Interviewer: A strand tyrosine, in a site it shares with two tryptophans, marks the surface of our target, a DUF4288 domain-containing protein from Paraglaciecola.

The target sequence is: MSARTMTEHTSPVGWYLGSYLLRLFELEDSTKDDPEKRFLSWENTVLVRAESKSHAYEKVVKIGREHDYPYKGGPEGVDVKWEFLGITELLAIYDDIEDGAELLWSESNRKLKNLKGRVLTKHQCLED

The starting 64-residue minibinder is: VPRSREAQRRFHRAMSLLGRALRAGDEERIERLLEAAEEEMSPEDFEELKREFARVRAEWEAEQ

Folding the sequences together gives this model.
């Protein structure tokens, strides 16, 4: 029995955190499918209420796909759209959603200097 | 007058968020997004945003 390979983590509070990736491209760009080309992208993170991780997945996909429509962008008014590329994160939430709730977590094992290298100062956090 | 790269990114972000709110039927979020855009954008860019969003909204509503 290989239950561990198919185990879905369930949120005891019925909330999940999901992230999805969008890219912006020009509809008439003949190079839009070039894997080496750079595109403006957004990675958005949302909370969804769901009965399971699978249910949460479907809700996050639906949310991400709601960006998929053409519009005229920029001073030249070129036709562009945001393309949903997929999910980049899906996590069960274990805390009640309130002040101080832990939403996103990860574990790593890194040299102290590299851990400190990730830390931002207050000034860096408040600067755009 | 050419838009800076930052202004262009603000425009595309605003359109993305407005589109999502529109398809979700979230009128309160649309209102908040437009208020934020008015404060962040030049008057010229904000007027362009309003015109383009109105066109997108009209097309989406006609398809319902």
């Amino acid at each position: 029995m290989s239950a561990r390979t198919m185990t879905e983590h369930t949120s005891p509070v019925g909330w999940y955190l999901g992230s999805y990736l969008l890219r912006l491209f020009e509809l008439e760009d003949s190079t839009k499918d070039d894997p080496e080309k750079r595109f403006l992208s957004w990675e958005n993170t949302v909370l969804v209420r769901a009965e399971s991780k699978s249910h949460a997945y479907e809700k996050v996909v639906k949310i991400g796909r709601e960006h998929d429509y053409p519009y005229k962008g920029g001073p030249e008014g070129v036709d562009v759209k945001w393309e949903f590329l997929g999910i980049t994160e899906l996590l069960a939430i274990y805390d009640d959603i309130e002040d101080g709730a832990e939403l996103l977590w990860s574990e790593s094992n890194r040299k102290l200097k590299n851990l400190k290298g990730r830390v931002l100062t207050k000034h860096q956090c408040l600067e755009d | 007058v050419p838009r800076s790269r930052e202004a262009q990114r603000r425009f595309h972000r605003a359109m993305s968020l407005l589109g999502r709110a529109l398809r979700a039927g979230d009128e309160e979020r649309i209102e908040r997004l437009l208020e934020a855009a008015e404060e962040e954008m030049s008057p010229e860019d904000f007027e362009e945003l309003k015109r383009e969003f109105a066109r997108v909204r009209a097309e989406w509503e006609a398809e319902q």

Designer: Nothing here is measured; the structures and every effect on binding are computed predictions. Each design edits the incumbent, the best binder so far.

Interviewer: In the binder's first helix, R13 lies against target W42. Would R13T disrupt binding?

Designer: Yes, predicted binding worsens, and no reliable pose emerges. Short, branched threonine probably covers the indole less well and suits a helix poorly.

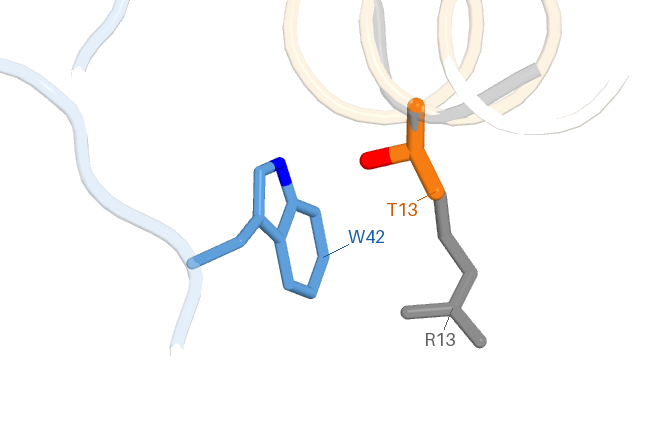
R13T near target W42, overlaid on the earlier pose, with the old side chain gray, the new one orange and target residues blue. These views use one predicted model apiece and draw its polar contacts as dashes; the description keeps to bonds found in a majority of the models.

Interviewer: On that helix, S16 hydrogen-bonds to target H67 and touches W82. Does S16L outperform the incumbent?

Designer: No, it is predicted to underperform. Its placement is uncertain, but leucine may be too bulky among these rings.

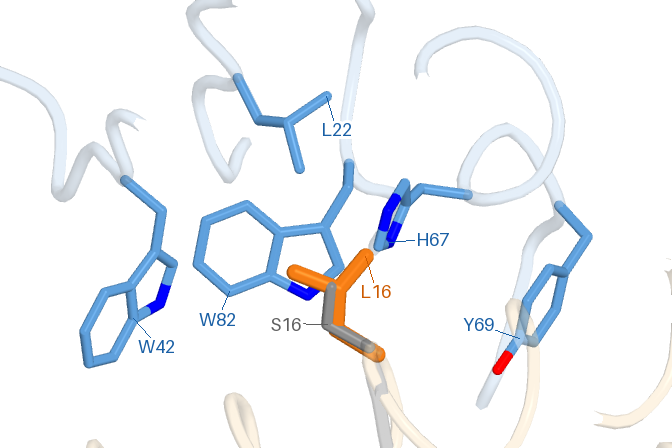
S16L overlaid on the earlier pose, near target W42, H67 and W82.

Interviewer: R55, in the binder's third helix, grazes target P70, Y71 and K72. Should I expect R55Y to change binding?

Designer: Yes, for the worse in the prediction, with no dependable pose. Those faint contacts don't explain the loss.

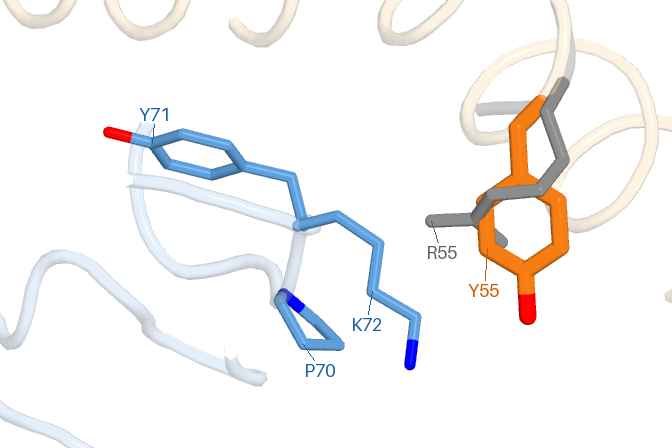
R55Y beside target P70, Y71 and K72.

Interviewer: First-helix M15 rests on target Y71, and its backbone hydrogen-bonds to Y69. What is the net effect of M15V?

Designer: A predicted loss, with placement unresolved. Valine probably lacks methionine's flexible reach toward the ring. The starting design remains the incumbent.

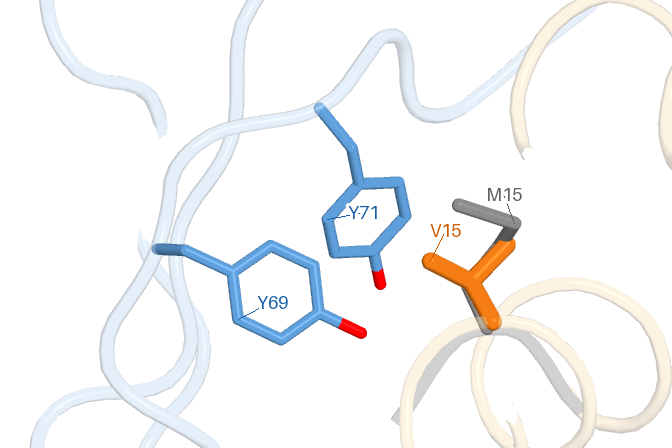
M15V beside target Y69 and Y71.

Interviewer: Along the first helix, Q8 brushes target G73 through P75. Binder H12 touches target L24 and G73 and hydrogen-bonds to Y71 and W82, while binder G19's backbone bonds to target Y69. Would Q8A, H12D and G19V together disrupt binding?

Designer: No, predicted binding improves, and this becomes the incumbent. A8 settles against target G74 and P75, and V19 against Y69. D12 keeps the hydrogen bond to target Y71 and adds one to G74's backbone, though binder M15 and S16 lose backbone bonds. Aspartate may anchor the glycine-rich turn, but the edits share the credit.

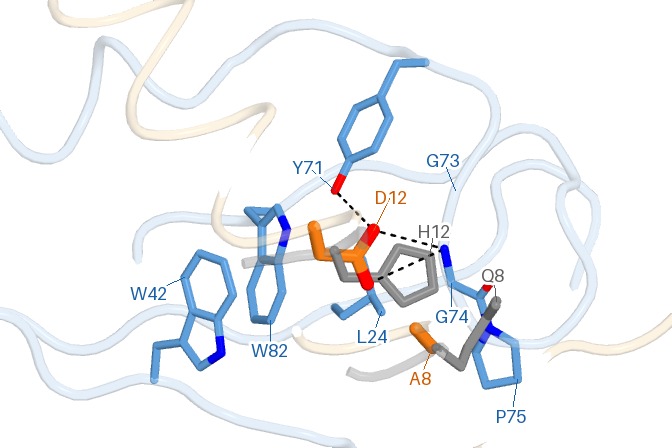
H12D and Q8A near target W42, Y71, G74 and P75.

Interviewer: Binder A8 now meets target G74 and P75, R13 meets W42, and R55 hydrogen-bonds to P70's backbone. Does combining A8L, R13H and R55A beat the incumbent?

Designer: No, it is predicted to do far worse, without a credible pose. Crowding at the turn, poorer coverage of W42 and a missing hydrogen bond could each contribute.

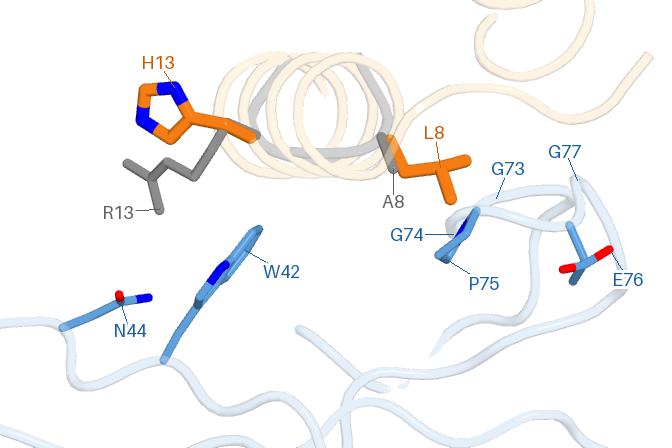
A8L and R13H overlaid on the earlier pose, near target W42, G74 and P75.

Interviewer: The incumbent's S16 leans on target W42. Does S16A leave binding intact?

Designer: Intact, by the prediction. Alanine keeps that contact, and binder M15 regains its backbone bond to target Y69. The hydroxyl seems dispensable, but a tie leaves serine in place.

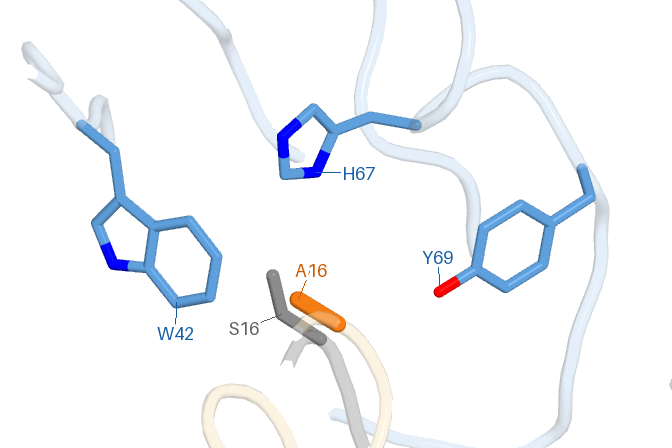
S16A near target W42, H67 and Y69.

Interviewer: V1, in the binder's opening loop, skims target P75. What does V1M do overall?

Designer: It has no predicted net effect and isn't kept. Methionine only brushes target P75 and E76, while binder P2 loses contact with E76. This end seems peripheral.

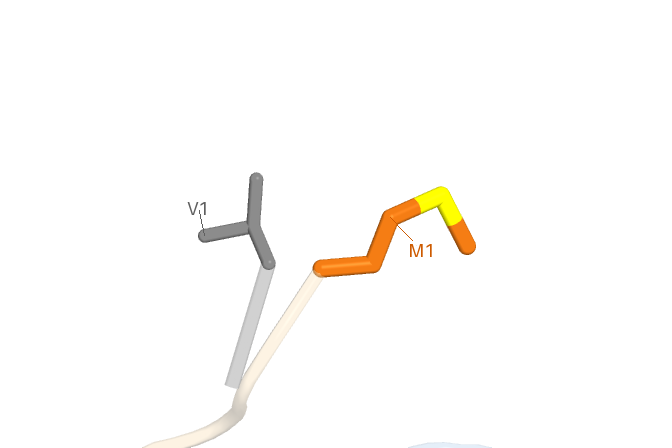
V1M, with no target residue close enough to draw.

Interviewer: Binder D12 touches target W42 and hydrogen-bonds to Y71 and G74's backbone. Would D12A disrupt binding?

Designer: Yes, predicted binding falls sharply, and no trustworthy pose remains. Alanine cannot make those side-chain hydrogen bonds, so this single edit suggests they anchor the interface.

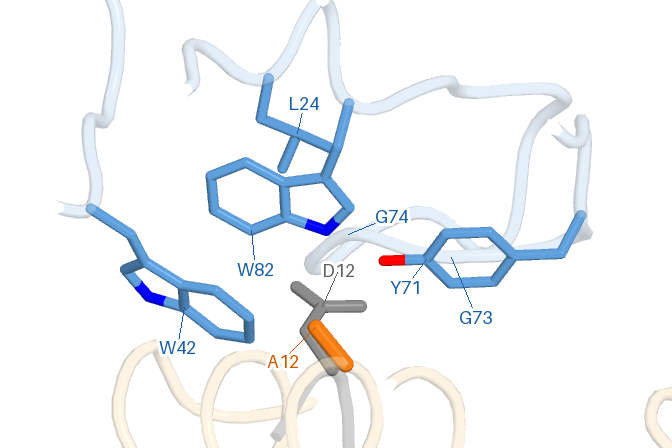
D12A near target W42, Y71, G74 and W82.

Interviewer: Late in the first helix, R23 hydrogen-bonds to target E66's backbone. Is R23I better than the incumbent?

Designer: It is predicted to be, and it is carried forward. Isoleucine rests against E66. Binder D12 gains contact with target L24 and a backbone bond to W82, and S16 gains one to H67, while contacts with target P75 and E76 fall away. The helix may be seating differently.

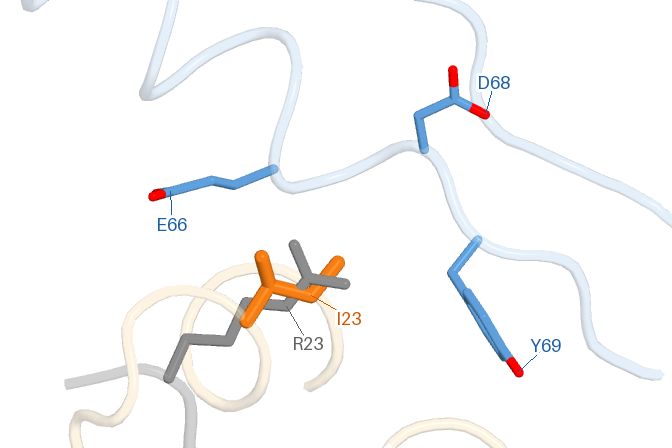
R23I beside target E66, D68 and Y69.

Interviewer: Binder S16 now hydrogen-bonds to target H67 and touches W82. Should I expect S16A to change binding here?

Designer: Yes, for the better in the prediction, so alanine stays. It nestles against target W42 and W82 and keeps the backbone bond to H67. A methyl probably suits these rings in this seating; the earlier tie suggests the benefit depends on context.

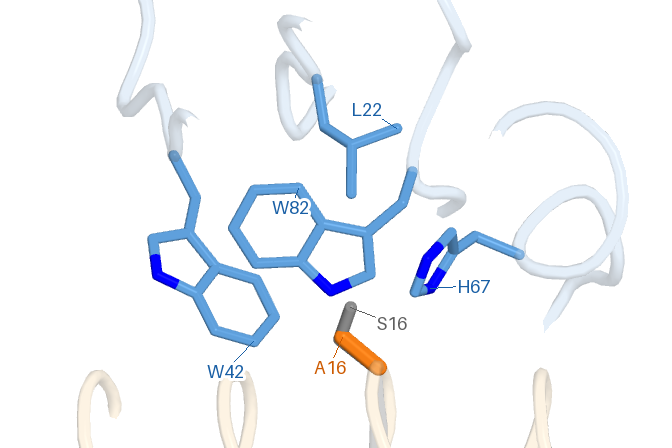
S16A among target L22, W42, H67 and W82.

Interviewer: With A16 against those tryptophans, binder R20 lies along target I63, E66 and H67, and third-helix E59 grazes Y69. What is the net effect of A16F, R20N and E59M?

Designer: A large predicted loss. F16 adds packing against target L22 and H67, and M59 against Y69, but N20 makes only a hydrogen bond to H67. Binder D12 loses its backbone bond to target W82, and E52 and V56 stop packing against Y71. Phenylalanine may wedge the surfaces apart while asparagine falls short, though their effects can't be separated.

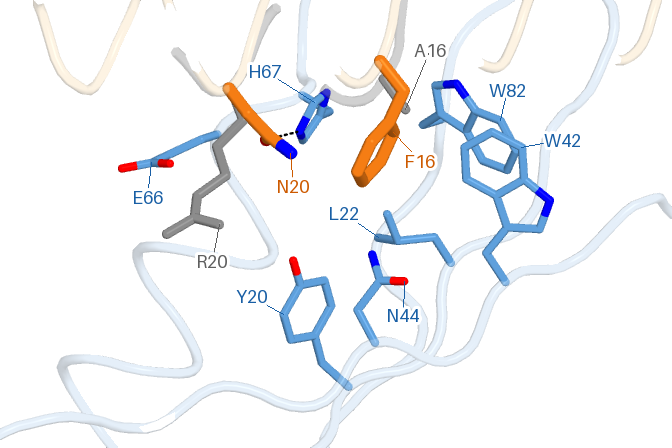
A16F and R20N near target L22, W42, E66, H67 and W82.

Interviewer: Third-helix V56 sits against target Y69 and Y71. Would V56R disrupt binding?

Designer: Yes, severely in the prediction, leaving no convincing pose. A long, charged side chain probably fits poorly where compact valine meets the rings.

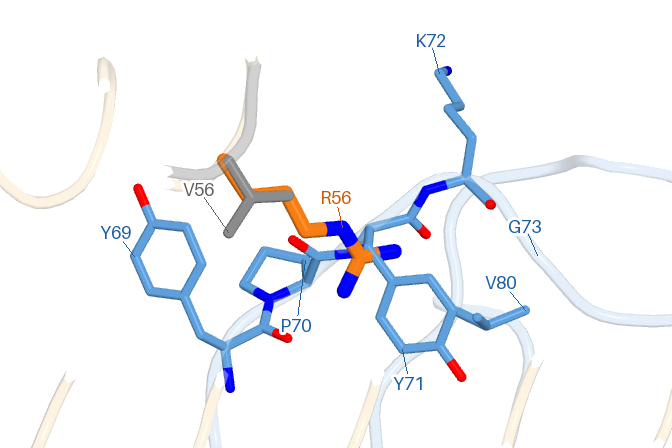
V56R overlaid on the earlier pose, near target Y69, P70 and Y71.

Interviewer: Binder I23 rests on target E66. Does I23F outperform the incumbent?

Designer: No, it is predicted to underperform. Phenylalanine touches both E66 and Y69, and binder A8 regains target P75, so the contacts don't explain the decline.

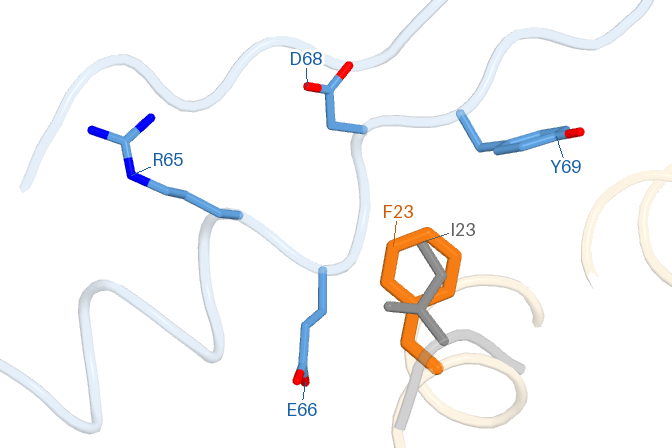
I23F beside target R65, E66, D68 and Y69.

Interviewer: First-helix R9 touches target L40, and A16 the tryptophans. Third-helix E52 lies on target Y71 and K72, hydrogen-bonding to K72's backbone. Do R9I, A16F and E52R together leave binding intact?

Designer: No, predicted binding is far worse, and placement is uncertain. Bulk at binder position 16 is again suspect, as is the charge reversal beside target K72, but no edit is isolated.

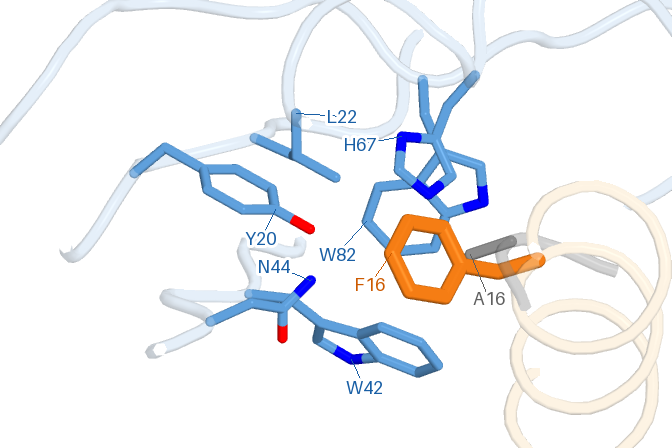
A16F among target L22, W42, H67 and W82.

Interviewer: The incumbent's V1 now has no consistent target contact. What is the net effect of V1M here?

Designer: None is predicted, so valine stays. Methionine skims target P75 and G77, probably too lightly to matter.

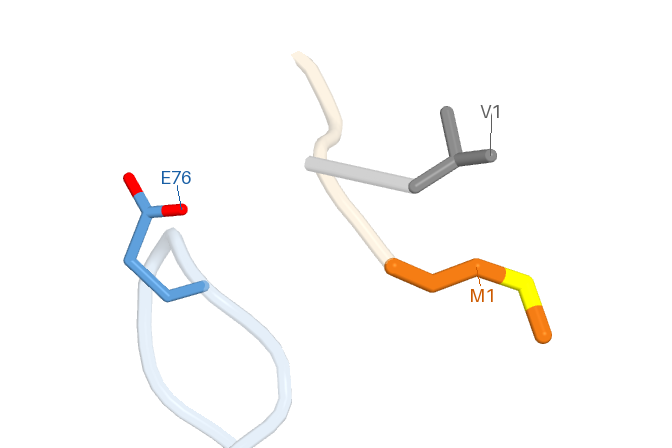
V1M near target E76.

Interviewer: Binder E52 still contacts target Y71 and K72. Would E52N disrupt binding?

Designer: Yes, predicted binding weakens. Asparagine keeps the local contacts, including the hydrogen bond, and the binder's opening residues gain contacts around target P75. But binder D12 loses its L24 contact and backbone bond to W82, and A16 its bond to H67. Glutamate's length, or its charge near K72, may help position the whole binder.

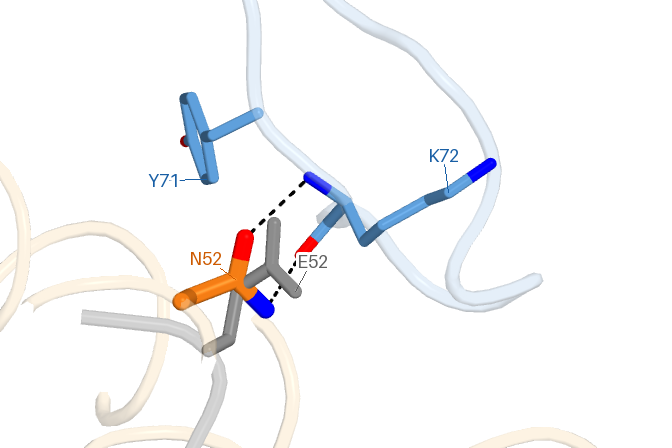
E52N beside target Y71 and K72.

Interviewer: Binder I23 touches target E66, second-helix L33 has no consistent target contact, and E59 grazes target Y69. Does combining I23R, L33A and E59L outperform the incumbent?

Designer: Yes, it is predicted to, and it takes over. R23 lies against target E66 and hydrogen-bonds to the backbones of R65 and D68. A33 stays off the interface, L59 only brushes target Y69, and binder W60 loses its backbone bond to that tyrosine. Arginine's new bonds may help, but isoleucine wins their earlier comparison, so context or the accompanying edits probably matter.

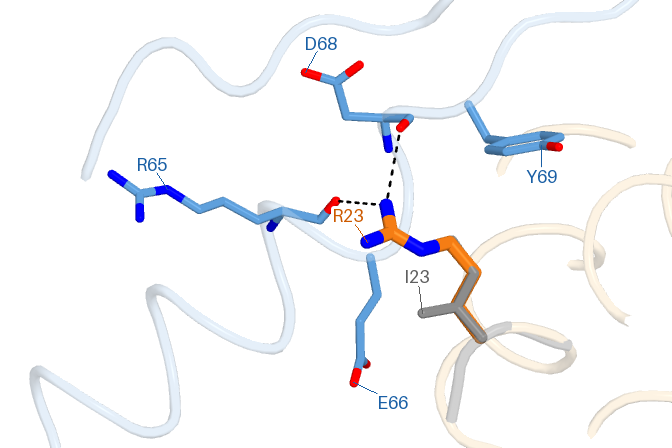
I23R beside target R65, E66, D68 and Y69.

Interviewer: Which design comes out best overall?

Designer: That one, with a confidently modelled interface and far better predicted binding than the start. It carries Q8A, H12D, S16A, G19V, L33A and E59L, with arginine restored at position 23.

Its sequence is: VPRSREAARRFDRAMALLVRALRAGDEERIERALEAAEEEMSPEDFEELKREFARVRALWEAEQ

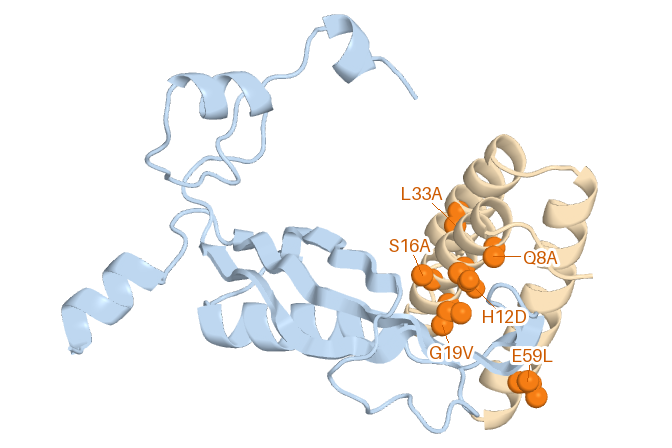
The final complex, with the target pale blue, the binder pale orange and side chains that differ from the start as orange spheres.

Interviewer: What does this target want from a binder?

Designer: The predictions favor a helix lying close against the aromatic surface, with aspartate at binder position 12 bonding to target Y71 and G74's backbone, and small alanine at 16 against W42 and W82. Around them they favor long side chains: binder R13 on target W42, M15 on Y71 and, less certainly, R20 along I63, E66 and H67.

On the binder's third helix, they favor glutamate at 52 beside target K72 and compact, nonpolar valine at 56 against Y69 and Y71. Binder position 23 takes isoleucine or arginine depending on context. The predictions argue against bulk at 16, aromatic rings at 23 or 55, shortening 13, 15 or 52, arginine at 56, and stripping the polar side chain from 12.